Student: The binder covers a largely hydrophobic surface of a DUF2505 domain-containing protein, formed by a short helical stretch and nearby loops.

The target sequence is: MDFHTSVCYPANLAAVQRLFQSEDFFKARAVGSPASVESVHVEALISEIRVTTKARIDAAVIDLPPVAQRFIPSSGIEITITETWNTTDNTGVIQVHADSLPVSMSATCAFIEEDEAVRRDVNGNLKVNVPIIGRKLEQKAVAEVSKIAEHEQEIASQYLV

The starting minibinder, 65 residues long, is: MSPAERELKRKLRIEAKMIRAGSVTARWKLKNEADKLSPDQKEDGRRHLREAPGKLRAIRAILSQ

Backbone model:
Amino acid sequence: MDFHTSVCYPANLAAVQRLFQSEDFFKARAVGSPASVESVHVEALISEIRVTTKARIDAAVIDLPPVAQRFIPSSGIEITITETWNTTDNTGVIQVHADSLPVSMSATCAFIEEDEAVRRDVNGNLKVNVPIIGRKLEQKAVAEVSKIAEHEQEIASQYLV
Amino acid sequence: MSPAERELKRKLRIEAKMIRAGSVTARWKLKNEADKLSPDQKEDGRRHLREAPGKLRAIRAILSQ
Repeated sequence: MDFHTSVCYPANLAAVQRLFQSEDFFKARAVGSPASVESVHVEALISEIRVTTKARIDAAVIDLPPVAQRFIPSSGIEITITETWNTTDNTGVIQVHADSLPVSMSATCAFIEEDEAVRRDVNGNLKVNVPIIGRKLEQKAVAEVSKIAEHEQEIASQYLV
Repeated sequence: MSPAERELKRKLRIEAKMIRAGSVTARWKLKNEADKLSPDQKEDGRRHLREAPGKLRAIRAILSQ
């Protein structure tokens, strides 16, 4: 299911690029979500910032029929979030994969500096390949995207001066 | 077996598990919740059940190499 959202960072481009190199920011962004961050790895290359987040979602938050729950590991579901920022053209990519669920998300981003702020425009697609309920789960997840964007903006504002 | 082949086979085993989980879910919902499902949801479930055996056969063929 396709979605669009925006995040506004109240700082200039250089400050937001430094924010995207902060492991603490990416850990703080997950607070209050059903996901617990296990690791964050930042690679700052010449023309690219790459951030890999590994997180875990408790099996209890996944609404499956009782007969299907045996397919969910008791340790929960590991998700991998890869985010890239190409600093030559201020474009980005987001990829999310779950190791044990047929769920993925991919998105493209543009980072646009306007009046000492940066707008990150996100256009993505979320897929839940579960028969019968997959479209409903996609709709529910997409409906939360604006709340996730607002939360990220709040957390980023605490790190930006 | 190479590290790349080992990783491919690991991912295929996970995919097969998810296809089987989807089949269990579809059978259960079509049997027990049919009156709560839209026509599109019923067709999606039936399509999964129709396609799953072929997908599982293809995965098993690769895993046995």

How do they meet?

Tutor: Every structure and outcome here is a computed prediction, untested by experiment. On the binder's first helix, Arg10, Ile14 and Met18 meet the target's Asp99–Pro102 loop, while Lys17, Ala21, Val24, Thr25 and Trp28 cover target Pro65, Val67 and Phe71. Binder Ala26, Lys29 and Leu37, with Gln41, Asp44 and His48 from the second helix, surround target Pro131–Ile133.

Student: Taking that as the parent sequence, what does p.Thr25Arg + p.Asp44Glu do?

Tutor: The mutant is expected to be a much weaker binder. In the parent, Thr25 rests against target Pro65 and Asp44 hydrogen-bonds to the backbone of target Ile132. Longer side chains may fit poorly, but the mutant cannot be placed reliably.

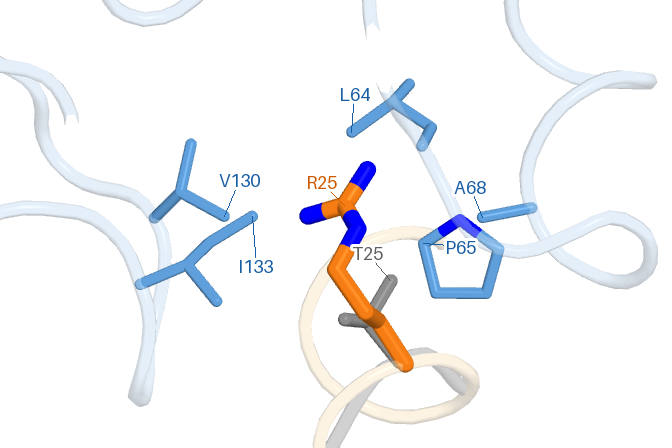
Here p.Thr25Arg is overlaid on the parent's pose, with the old side chain gray, the new one orange and target residues, including Pro65 and Ala68, blue. Throughout, dashed lines are the polar contacts of just the one model drawn; only those that persist from model to model count as bonds in the text.

Student: And p.Val24Met + p.Asp44Thr?

Tutor: It underperforms badly in silico. Val24 normally touches target Val67 and Phe71, and threonine might not reproduce Asp44's hydrogen bond. With no trustworthy pose, the cause stays open.

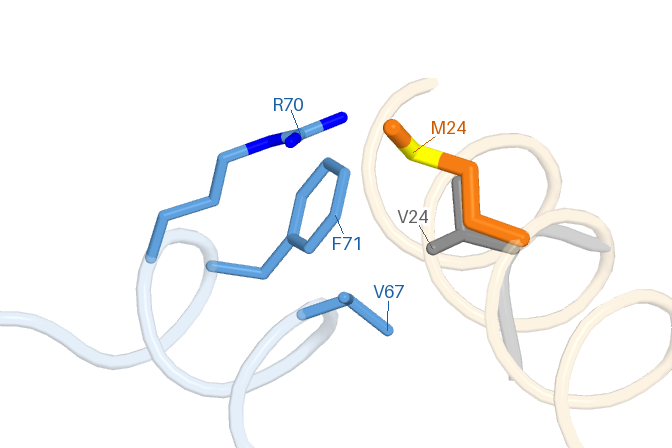
The p.Val24Met substitution is overlaid on the parent's pose near target Val67, Arg70 and Phe71.

Student: What about p.Lys29Val + p.Gln41Ile?

Tutor: A far weaker binder is expected. Lys29 lies against target Ile132 and Ile133, and Gln41 hydrogen-bonds to that Ile132's backbone. An isoleucine side chain cannot make this bond, though the mutant's contacts are uncertain.

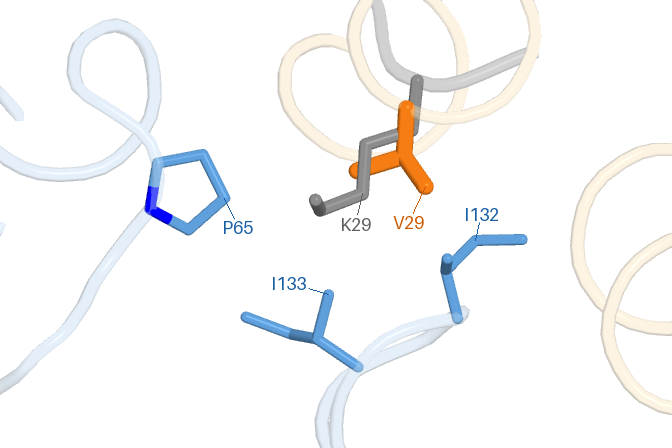
The p.Lys29Val substitution appears with target Pro65, Ile132 and Ile133.

Student: How does p.Lys29Glu + p.Leu37Phe fare?

Tutor: It underperforms in silico. Both original residues touch target Ile132, Leu37 from the binder's loop. Reversed charge or added bulk could disturb that fit, but no dependable pose emerges.

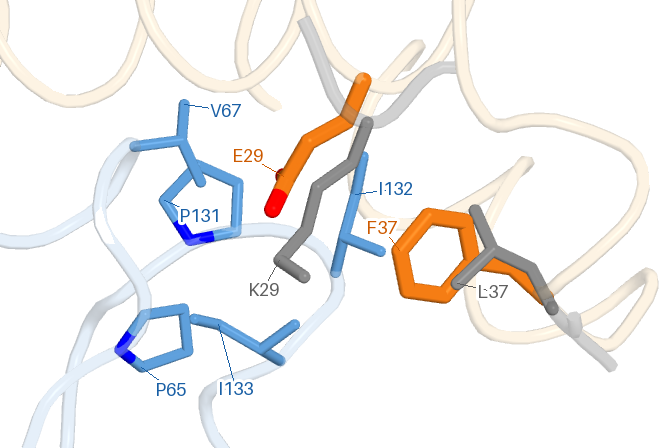
The p.Lys29Glu + p.Leu37Phe pair appears with target Pro131, Ile132 and Ile133.

Student: And p.Gln41Ile + p.Gly45Ser?

Tutor: This is expected to be a much weaker binder, with an unresolved position on the target. Gln41's hydrogen-bonding group goes, and serine may crowd the spot where Gly45 grazes target Pro131 and Ile132.

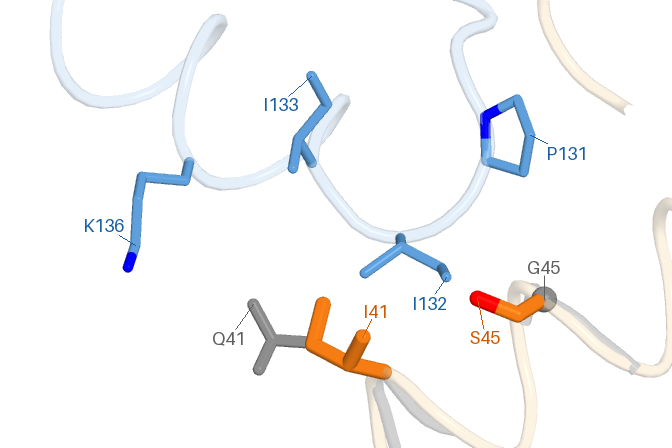
The p.Gln41Ile + p.Gly45Ser pair is overlaid on the parent's pose near target Pro131 and Ile132.

Student: What happens with p.Ala21Glu?

Tutor: It performs about equally in silico, so the parent sequence stays. Glutamate keeps alanine's contact with target Phe71 and adds a salt bridge to target Arg70. Binder Lys17 and Val24 lose their packing, which may cancel the gain.

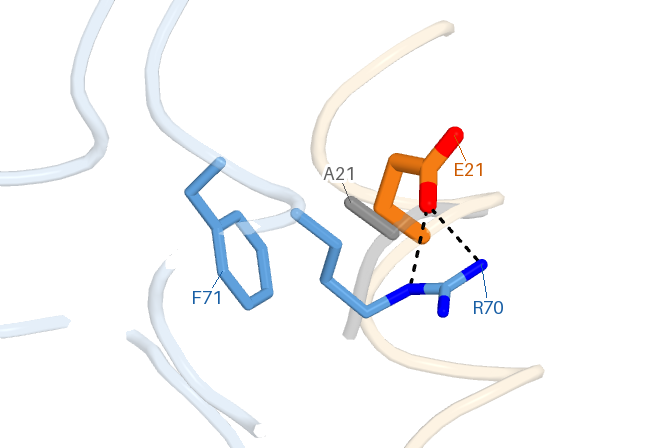
The p.Ala21Glu substitution appears with target Arg70 and Phe71.

Student: And p.Met18His + p.Trp28Tyr?

Tutor: It greatly outperforms in silico and becomes the parent sequence. Where Met18 leans on target Ser100 and Pro102, His18 meets Leu101 and Pro102 and hydrogen-bonds to the Asp99 backbone. Tyr28 keeps target Val67, although both it and Thr25 lose target Pro65. Histidine's polar ring plausibly suits the loop's backbone, but neither substitution can be credited alone.

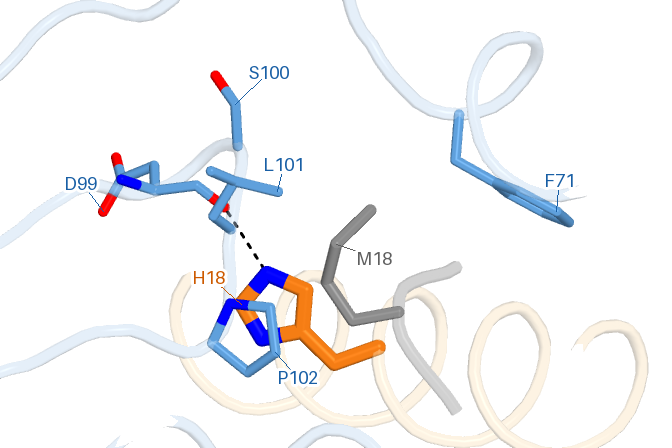
The p.Met18His substitution appears beside target Asp99 through Pro102.

Student: What does p.Arg20Pro do?

Tutor: It is expected to give a far weaker binder. Arg20 only brushes target Phe71, and proline makes no lasting contact. Yet binder Arg10 loses its salt bridge to target Asp99 and Tyr28 loses target Val67, despite a new His18 hydrogen bond. Proline probably distorts the first helix.

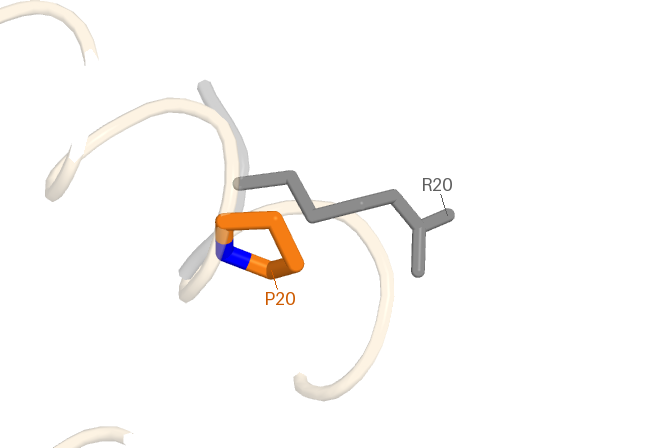
The p.Arg20Pro substitution is shown with no target residue near enough to draw.

Student: How about p.Thr25Ile?

Tutor: A stronger binder is expected, and this becomes the parent sequence. Threonine only skims the target, whereas isoleucine nestles against target Pro65, Ala68 and Ile133. A larger, nonpolar side chain seems to fill the hydrophobic space between two target segments.

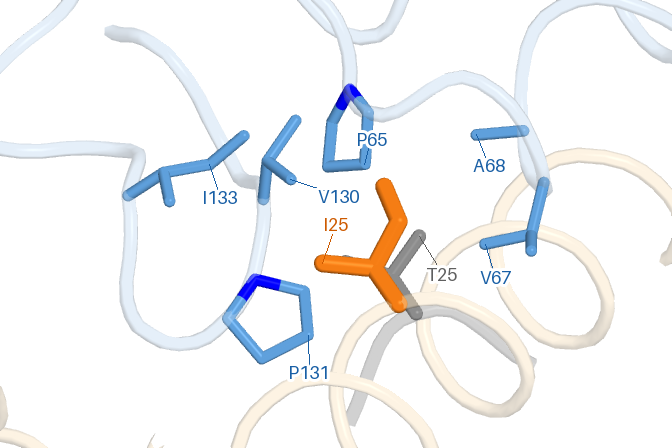
The p.Thr25Ile substitution appears among target Pro65, Ala68 and Ile133.

Student: And p.His18Ser + p.Gly22Met?

Tutor: The mutant underperforms heavily in silico. Met22 reaches target Pro102, Val130 and Pro131, where glycine offers little. However, Ser18 gives up histidine's packing and hydrogen bond, and binder Ile14 leaves target Asp99. Those losses may outweigh the new contacts.

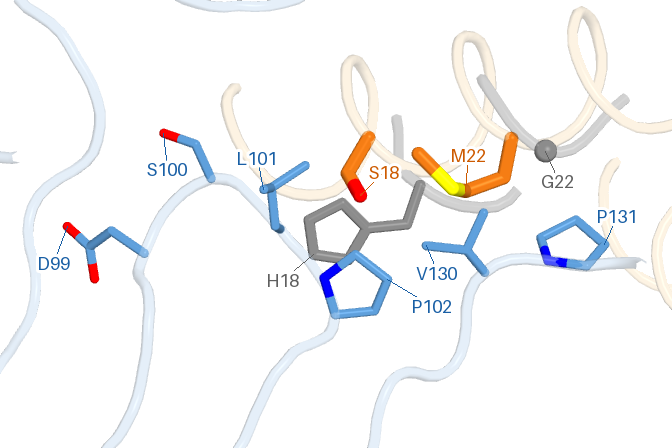
The p.His18Ser + p.Gly22Met pair appears with target Asp99, Pro102, Val130 and Pro131.

Student: What about p.His18Gln?

Tutor: It is expected to be a weaker binder. Glutamine still touches target Leu101 and Pro102, but its hydrogen bond goes to the backbone of Leu101 instead of Asp99, and binder Ile14 loses its contact. The rigid ring may hold this loop in better alignment.

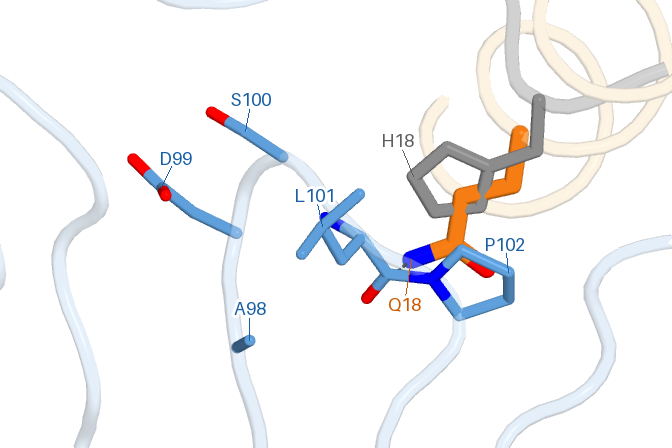
The p.His18Gln substitution appears with target Asp99, Leu101 and Pro102.

Student: And p.Val24Arg + p.Ala26Ser?

Tutor: In silico, it underperforms. Arg24 keeps target Phe71 but loses Val67 and approaches target Arg70, where like charges may repel. Ser26 retains little of alanine's contact with target Pro131, and His18's bond to target Asp99 disappears.

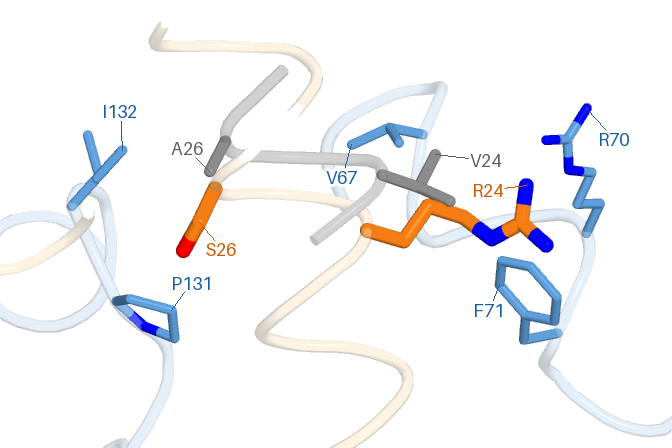
The p.Val24Arg + p.Ala26Ser pair appears with target Arg70, Phe71 and Pro131.

Student: How does p.Asp44Met fare?

Tutor: A much weaker binder is expected. Methionine trades the hydrogen bond to target Ile132's backbone for contact with target Pro131. As a lone substitution, it suggests that nonpolar packing is a poor replacement for this polar anchor.

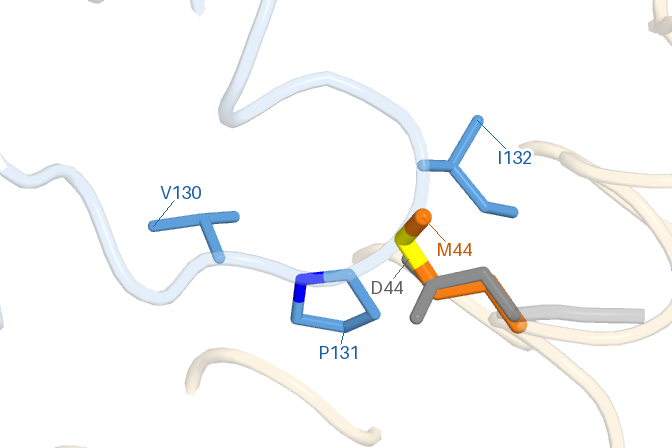
The p.Asp44Met substitution appears with target Val130, Pro131 and Ile132.

Student: What about p.Ala26Ile + p.Gln41Ser?

Tutor: It underperforms by a wide margin in silico. Isoleucine may be too bulky where Ala26 meets target Pro131, and serine too short to replace Gln41 against target Ile132. Without a reliable pose, both ideas are conjecture.

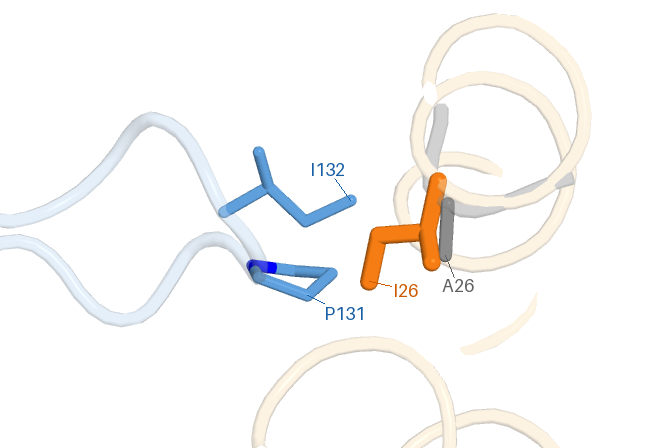
The p.Ala26Ile substitution is overlaid on the parent's pose near target Pro131 and Ile132.

Student: And p.Ala21Phe + p.Asp44Trp?

Tutor: This mutant is expected to be a far weaker binder, and its placement is uncertain. Large rings replace both the alanine against target Phe71 and the aspartate bonded to target Ile132, so crowding or the missing bond could be responsible.

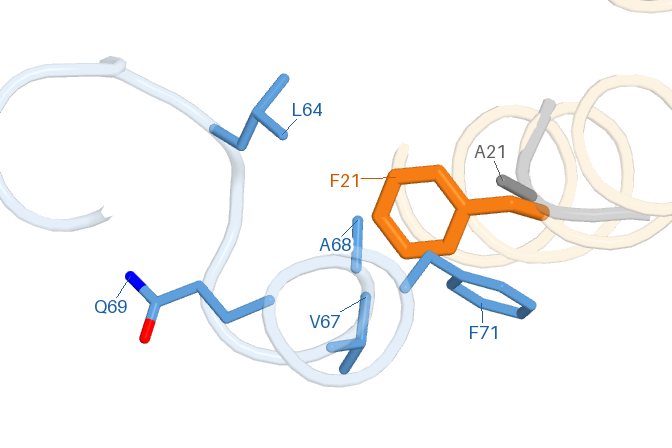
The p.Ala21Phe substitution is overlaid on the parent's pose near target Val67, Ala68 and Phe71.

Student: What does p.Ile14Leu do?

Tutor: It underperforms in silico. Leucine still touches target Asp99, but binder Arg10 and His18 lose their bonds to that residue, with His18 switching to target Leu101. Ile25 also loses target Pro65. Side-chain branching here apparently helps position other contacts.

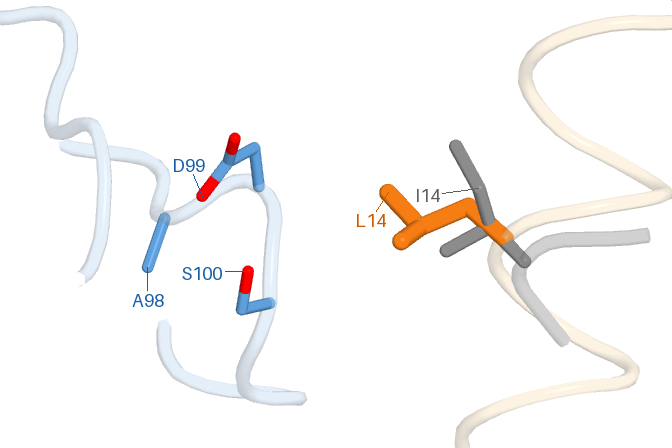
The p.Ile14Leu substitution appears with target Ala98, Asp99 and Ser100.

Student: And p.Ile25Gln + p.Tyr28Leu?

Tutor: The expectation is a much weaker binder. Gln25 gains a hydrogen bond to target Pro131's backbone but surrenders isoleucine's hydrophobic packing. Leu28 loses target Val67, and binder Lys17 and Val24 come off target Phe71, suggesting that the whole patch loosens.

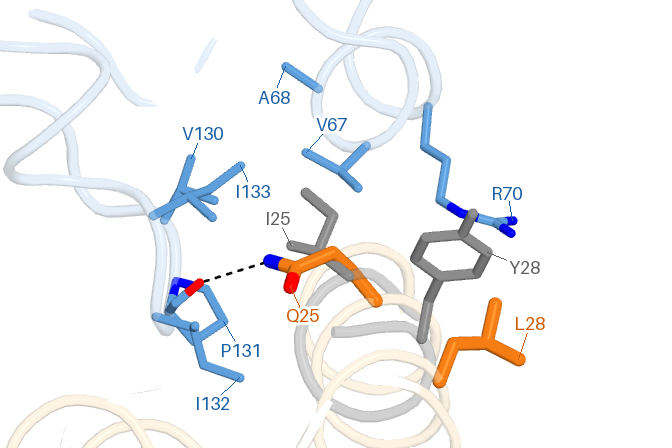
The p.Ile25Gln + p.Tyr28Leu pair appears with target Val67, Arg70, Pro131 and Ile133.

Student: How about p.Tyr28Phe?

Tutor: It is roughly level in silico, and the parent sequence stays. Either ring rests on target Val67, so the hydroxyl seems to matter little.

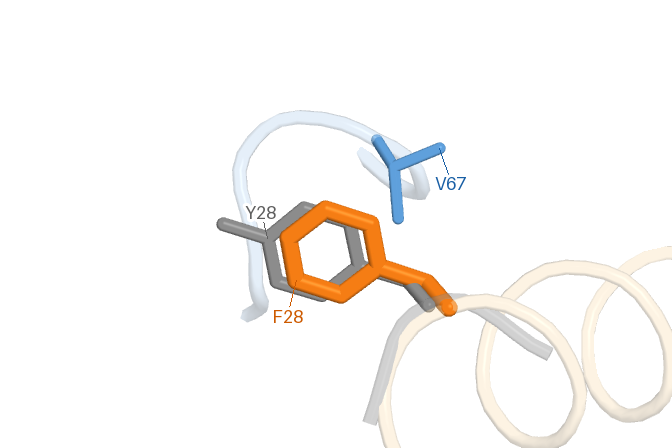
The p.Tyr28Phe substitution appears with target Val67.

Student: Which design comes out best overall?

Tutor: The one carrying p.Met18His + p.Thr25Ile + p.Trp28Tyr. It is expected to be a much stronger binder than the starting design, and its interface is predicted with confidence.

Its sequence is: MSPAERELKRKLRIEAKHIRAGSVIARYKLKNEADKLSPDQKEDGRRHLREAPGKLRAIRAILSQ

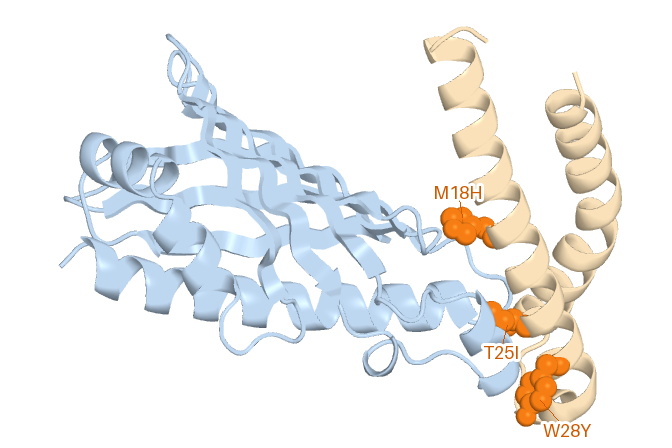
The whole final complex shows the target in pale blue and the binder in pale orange, with binder His18, Ile25 and Tyr28 as orange spheres.

Student: So what does this target want from a binder?

Tutor: The predictions favor a hydrophobic center flanked by hydrogen bonds to the target's loop backbones. In the center, binder Ile25 bridges target Pro65, Ala68 and Ile133, tyrosine or phenylalanine at binder position 28 covers target Val67, and binder Lys17, Ala21 and Val24 surround target Phe71.

At the target's Asp99 loop, they favor binder His18 for its ring and hydrogen bond, with isoleucine at position 14 and the Arg10 salt bridge. At target Pro131 and Ile132, they favor binder Asp44 as a polar anchor. Keeping binder Ala26, Lys29 and Gln41 also looks sensible, though that rests on paired substitutions.

They argue against proline within the first helix and against trading Asp44's hydrogen bond for bulk. More tentatively, they discourage polar side chains at binder position 25 and positive charge beside target Arg70. A new contact is unlikely to help if it displaces those already holding the interface together.